# Refining a minibinder against a Streptomyces RICIN domain protein

The surface this binder covers is a patch of loops and short stretches of strand, where leucine, isoleucine and proline side chains lie among polar and charged ones. It belongs to a RICIN domain-containing protein from Streptomyces, possibly shown here as a single domain.

Target: MERVANGTYTFRSGAKSLTAEVGRTPDGYVTLRAANGCLEVRGGELTLNVPLQPGIEVSEQTCDAGNTLQRWQLERVGGGYRLTNAITQMAVAVSGDGRLVQYPPDQRRPAVWRLTAE

Starting 91-residue minibinder: MLFRRLTRAEKRLIKEFFRLFYRHFREGARRNSREFRRYLRRLNRADVDDDDEFLDALEDLYDFVQDYLYDDDGRYGRYFFRRFFRRFRRR

The structures and binding outcomes that follow are all computed predictions, with no measurements behind them.

Two binder helices form the starting interface. Along helix 1, A9, L13, E16, F17, L20 and H24 run from target P26 and D27, past T68, L69 and I87, to L48 and P51. Helix 4 contributes Y76, Y79, F80, R83, F84 and R87, the last hydrogen bonding to target Y29. Every swap is made in the binder, and each design is built on and compared with the best so far, called the template.

## Design 1: R83Q

Incorporating R83Q is predicted to leave affinity about the same. On helix 4, R83 rests against target Q89, close to the like-charged target R82. Glutamine keeps the packing and removes that charge pairing. Meanwhile, binder Y76 gains a hydrogen bond to target Q107 and binder Y79 loses target P104, so gains and losses may cancel. The template is unchanged.

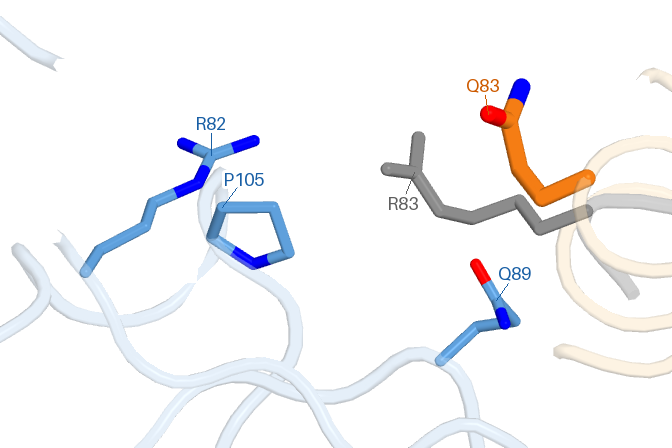
R83Q beside target R82, Q89 and P105, with the old side chain gray, the new one orange and target residues blue. Each close-up shows one of several predicted models, with close polar atoms joined by dashes; a bond that most other predictions lack is treated as absent in the text.

## Design 2: E16Q + R83Y

Following E16Q + R83Y, the binder is predicted to bind more weakly. The swaps neutralize the acid lying on target T68 and put a bulky ring where arginine met target Q89. No reliable bound arrangement emerges, so neither can be singled out, and both are dropped.

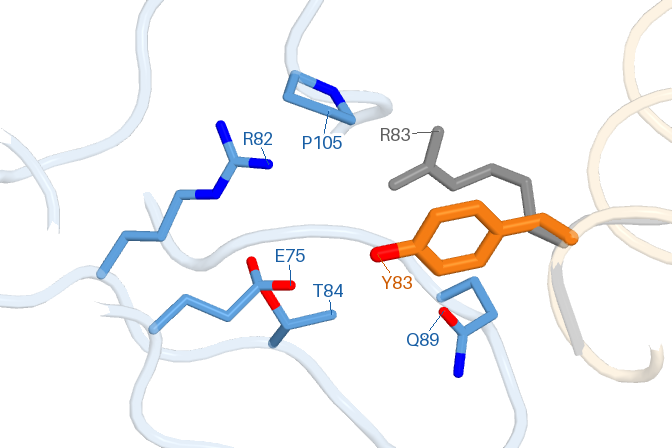
R83Y, with the variant laid onto the template's pose, near target E75, R82 and Q89.

## Design 3: A9V + F21W + F25W + Y79G

For the A9V + F21W + F25W + Y79G variant, predicted binding is weaker than the template's. Three helix 1 side chains grow: A9 against target P26 and D27, and F21 and F25, which only graze target L52 and L48. Glycine removes the ring lying on target P104 and tends to loosen helices. The binder cannot be placed with confidence, leaving the cause open, and the set is discarded.

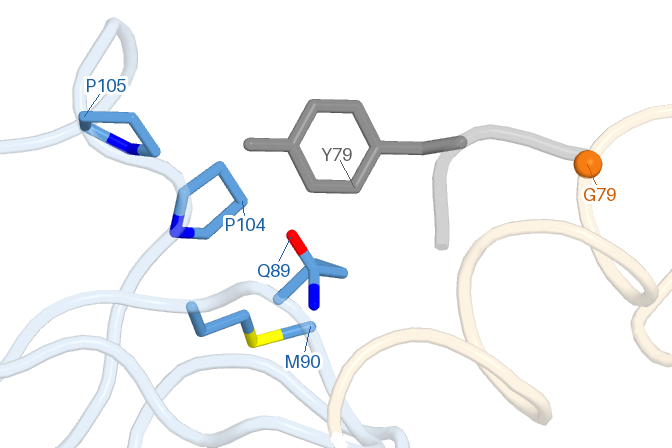
Y79G, with the variant laid onto the template's pose, near target M90, P104 and P105.

## Design 4: L20Y

Of the template and the L20Y variant, the better predicted binder by far is the variant. Leucine on helix 1 meets only target L69, whereas tyrosine also reaches G44 and I87. The larger ring probably fills space between target loops that leucine leaves open. The binder also shifts: its F84 trades target I87 for Q89, and its Y79 leaves target P104. This design becomes the template.

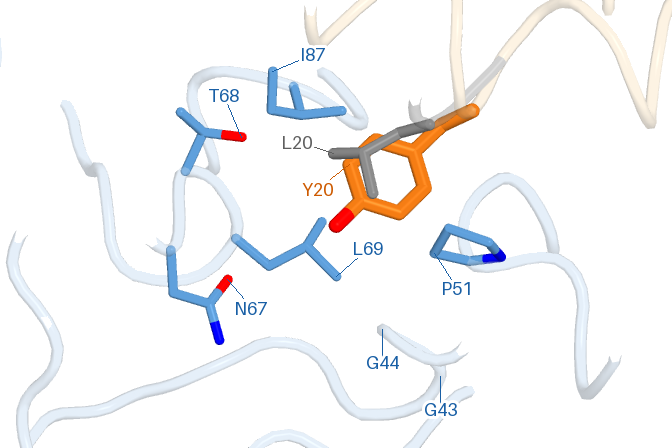
L20Y among target G44, P51, L69 and I87.

## Design 5: E10D + R23N + Y79F + F84Y

With E10D + R23N + Y79F + F84Y, the binder is expected to hold the target far less firmly. Helix 1 gets shorter side chains beside target D27 and T47. On helix 4, the ring against target P105 loses a hydroxyl, and the ring against target A86 and Q89 gains one. These look like modest changes, yet no dependable pose results and the culprit is unknown. None is kept.

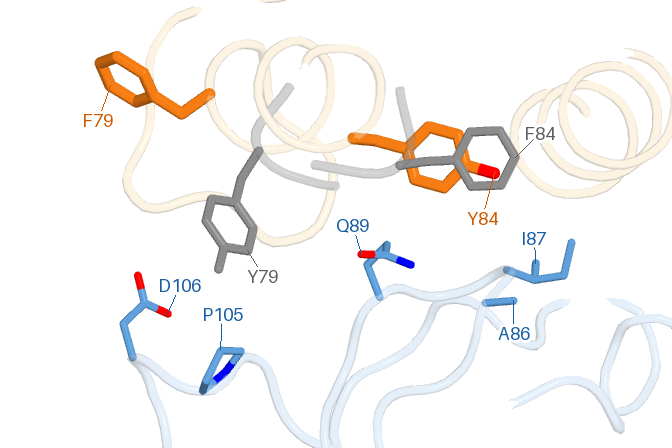
F84Y and Y79F near target A86, Q89 and P105.

## Design 6: L13H

Incorporating L13H is predicted to reduce affinity sharply. On helix 1, L13 nestles against target Y29, T68 and I87, and with histidine the complex has no trustworthy pose. A flat, polar ring is probably a poor match for this partly hydrophobic hollow. Leucine stays.

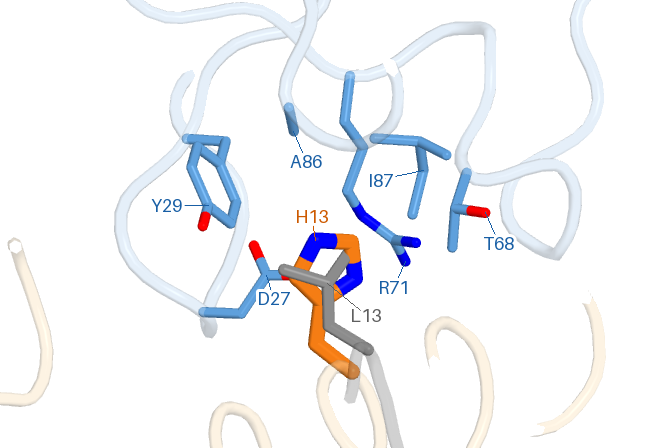
L13H beside target Y29, T68 and I87.

## Design 7: H24F + F80L + R87L + F88H

Following H24F + F80L + R87L + F88H, predicted binding is much weaker. Position 24 still meets target L52, and position 88 still just brushes target Y29. As the binder shifts, L80 touches target L52 in place of Q89, M90 and P104. Binder L87 keeps its packing on target Y29 but cannot make arginine's hydrogen bonds to Y29, Q73 and the G28 backbone. Any of these changes could contribute, and the template stands.

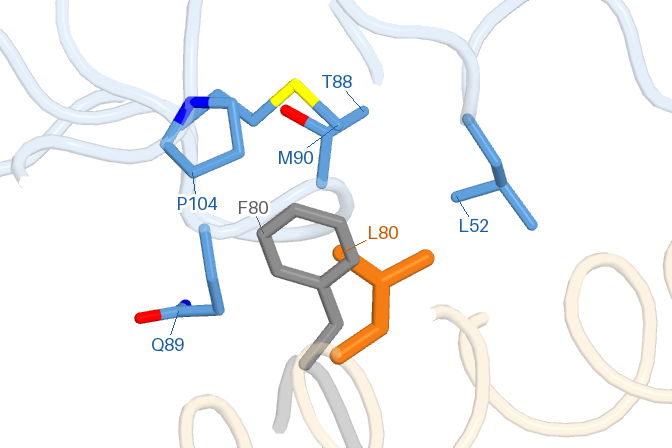
F80L among target L52, Q89, M90 and P104.

## Design 8: E16D

For the E16D variant, predicted binding is stronger than the template's. Glutamate on helix 1 simply leans on target T68, while aspartate keeps that contact and adds a hydrogen bond. Being one carbon shorter probably places the carboxylate at a better distance from the threonine. Binder R83 also leaves target P105 and nears target R82. D16 is carried forward.

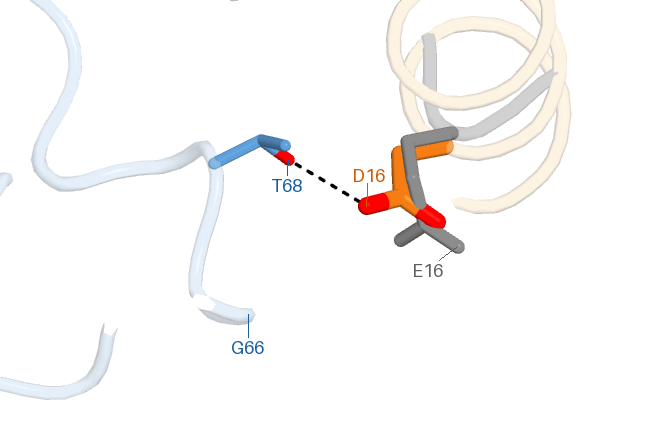
E16D next to target G66 and T68.

## Design 9: Y76F

Between the template and the Y76F variant, the prediction strongly favors the template. Y76 on helix 4 lies against target L52, which phenylalanine hardly reaches. Only a hydroxyl is removed, and no hydrogen bond is seen to break, so the contacts do not fully explain a drop this large. Tyrosine is retained.

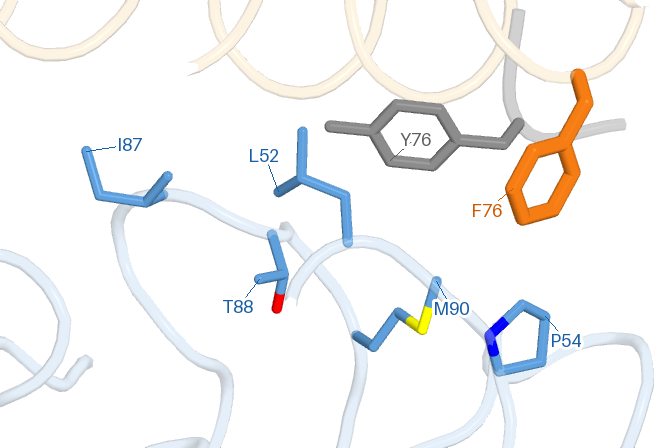
Y76F near target L52, P54 and M90.

## Design 10: R37E

With R37E, the modelled binder holds the target less firmly. Position 37 is on helix 2, and neither residue makes lasting contact with the target. Reversing a charge could affect the binder's own fold or its overall electrostatics, but the one contact change, binder F80 gaining target T88, does not explain the result. The swap is set aside.

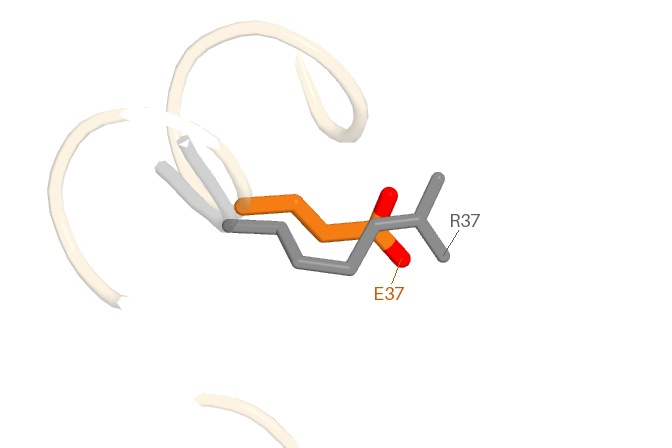
R37E, with no target residue close enough to be drawn.

## Design 11: A9P + E10Q + R23A + R87P

Incorporating A9P + E10Q + R23A + R87P is predicted to boost affinity. P9 sits on target P26 and D27 as alanine did, and Q10 removes a negative charge at the fringe of that aspartate. A23 gives up target N49, while P87 loses all of arginine's hydrogen bonds and only skims target Y29.

The contacts do not account for the gain, though they show that the R87 bonds are dispensable in this combination. All four swaps enter the template.

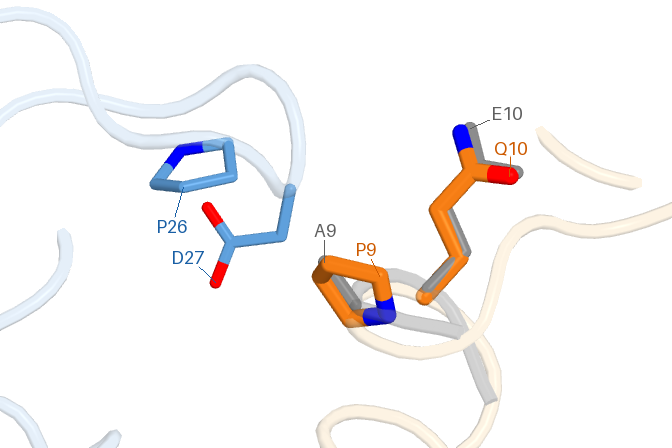
A9P and E10Q beside target P26 and D27.

## Design 12: R83V

Following R83V, the binder is expected to bind much more weakly. In this template, R83 forms a salt bridge with target E75 and a hydrogen bond to target Q89. Valine keeps only the packing on Q89. The binder shifts, its Y76 leaving target L52 and its F80 exchanging target Q89 and P104 for M90.

R83Q was tolerated earlier, but glutamine is longer and polar, and that template lacked the salt bridge. Reach and polarity therefore seem to matter here, and arginine stays.

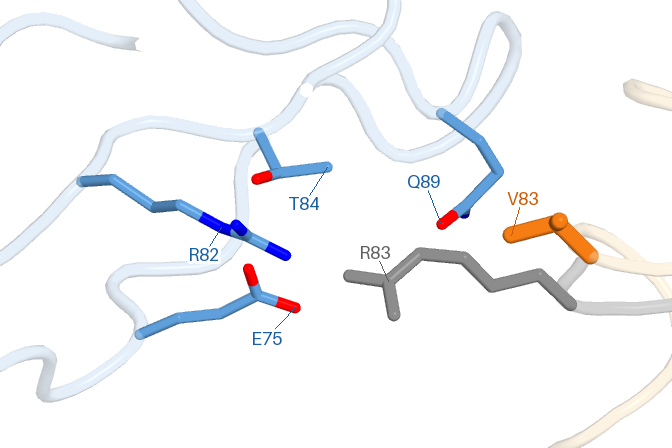
R83V near target E75, R82 and Q89.

## Design 13: H24Y + F80I

For the H24Y + F80I variant, computed binding is stronger than the template's. Y24 keeps histidine's contact with target L52 and adds N49. I80 keeps target Q89 but moves from P104 and P105 to L52 and T88. Binder Y79 picks up target P105, while binder Y76 leaves target L52.

Both new side chains thus meet the same target leucine, one from each helix, which may bury it better. Their separate contributions are unknown, and both are kept.

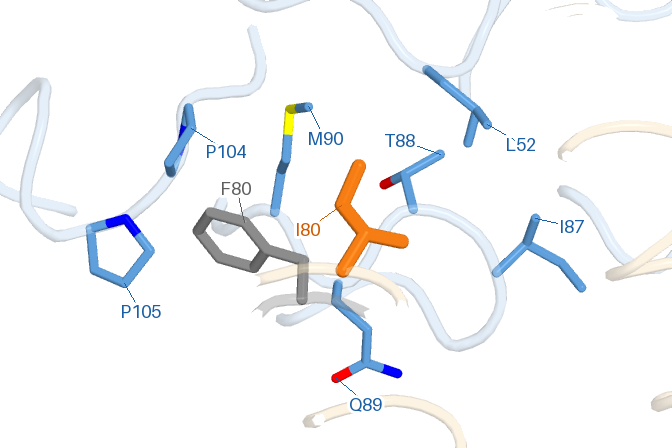
F80I among target L52, T88, Q89 and P104.

## Design 14: L13M + Y20F + F84L + F88M

Of the template and the L13M + Y20F + F84L + F88M variant, the template is the far better predicted binder. M13 trades target T68 for R71 and A86. F20 keeps target I87 but exchanges G44, P51 and L69 for L52 and T88. L84 loses target I87, and M88 makes no lasting contact.

The binder shifts, losing target P26, D27 and P54 at the edges of the patch. Hydrophobicity alone appears insufficient without the matching shapes, although no single swap can be blamed. All are dropped.

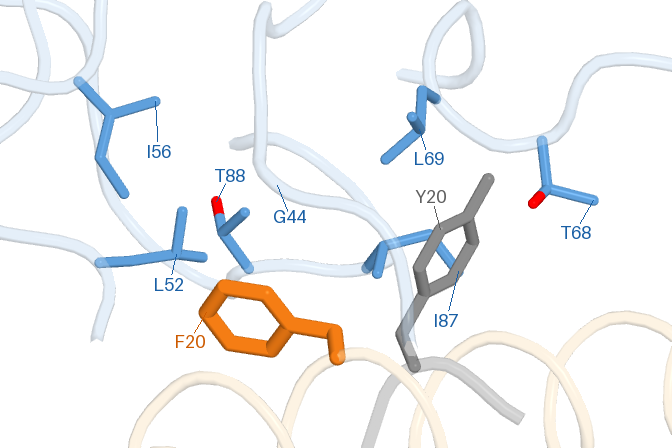
Y20F among target G44, L52, L69 and I87.

## Design 15: L13R + R83T

With L13R + R83T, the binder is predicted to hold the target far less firmly. R13 hydrogen bonds to the backbone of target D27 but abandons T68 and I87. T83 loses the bonds to target E75 and Q89. In the shifted pose, binder D16 also loses its hydrogen bond to target T68 and approaches the like-charged D27. Both swaps echo earlier setbacks at these positions, so either could be responsible, and neither is kept.

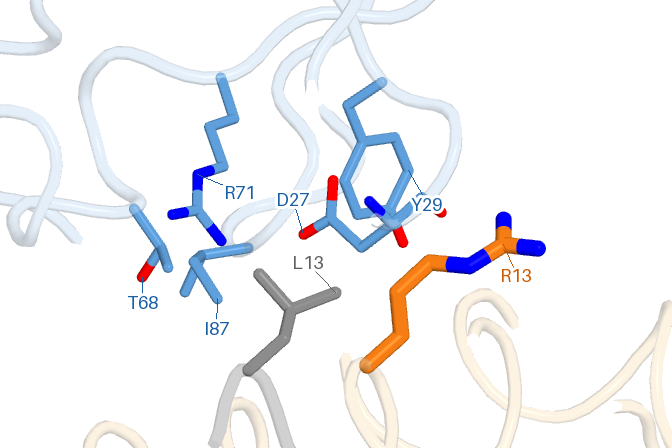
L13R near target D27, Y29, T68 and I87.

## Design 16: M1S + E27R + R37E + Y68Q

Incorporating M1S + E27R + R37E + Y68Q is expected to raise affinity. Only binder position 27, on helix 1, touches the target, moving from N49 to V50. Binder positions 1, 37 and 68, in a loop, helix 2 and helix 3, stay clear of it. The contacts reveal little about the gain, and R37E, unfavorable alone in an earlier template, may simply be carried by the others. The whole set joins the template.

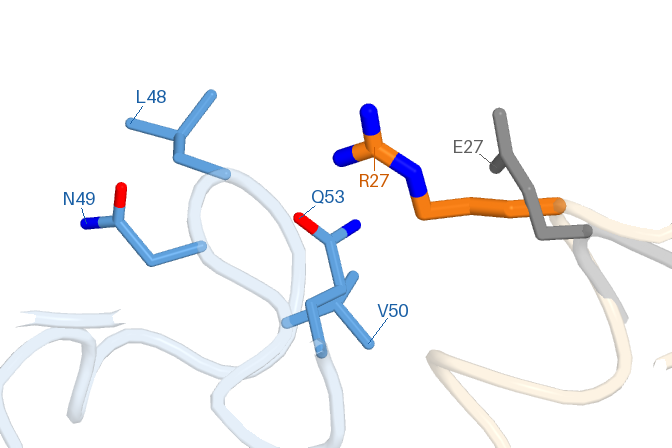
E27R beside target N49 and V50.

## Design 17: Y20S

Following Y20S, predicted binding is weaker. Y20 now spans target P51, L52, L69 and I87, whereas serine reaches only P51. Together with the gain from L20Y, this suggests that the position needs enough bulk to bridge the target's loops. Tyrosine stays.

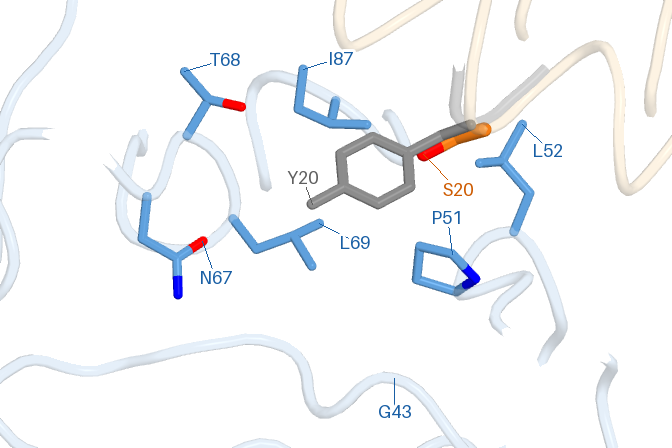
Y20S among target P51, L52, L69 and I87.

## The resulting binder

Design 16 is the best overall, with a confidently modelled interface and far stronger predicted binding than the start. It carries M1S + A9P + E10Q + E16D + L20Y + R23A + H24Y + E27R + R37E + Y68Q + F80I + R87P.

Final sequence: SLFRRLTRPQKRLIKDFFRYFYAYFRRGARRNSREFERYLRRLNRADVDDDDEFLDALEDLYDFVQDQLYDDDGRYGRYIFRRFFRPFRRR

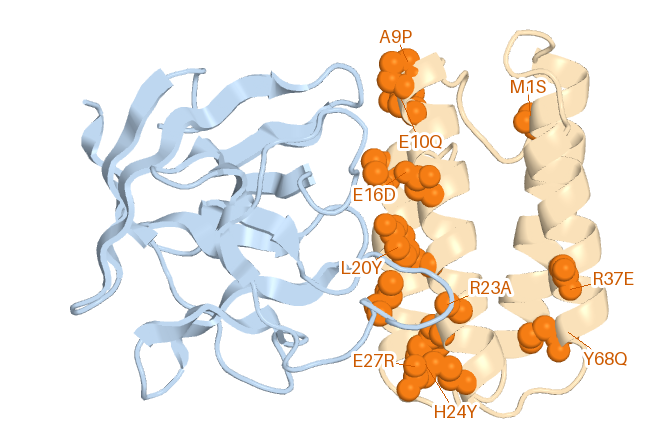
The final complex, with the target pale blue, the binder pale orange and side chains that differ from the start as orange spheres.

## What this target wants from a binder

The predictions favor broad coverage of the target's hydrophobic P51, L52, L69 and I87. On binder helix 1, the best-supported choices are a large tyrosine at 20 to span them, a nonpolar leucine at 13 against target Y29 and I87, and a short aspartate at 16 to hydrogen bond with target T68. Binder F17, F21 and Y24 extend the packing, with P9 and R27 at its ends.

On helix 4, they favor tyrosine at 76, beside target P54 and M90, and a long polar side chain at 83, where arginine can reach target E75 and Q89. Binder Y79, I80 and F84 complete this face. I80, like Y24, P9 and R27, is supported only as part of a group of swaps.

The predictions argue against polar or charged residues at binder position 13, small ones at 20, short branched ones at 83, and removing the hydroxyl at 76. They also caution against chasing hydrogen bonds at the expense of fit: the design with R13 gains one and does much worse, while the design with P87 gives them up and improves.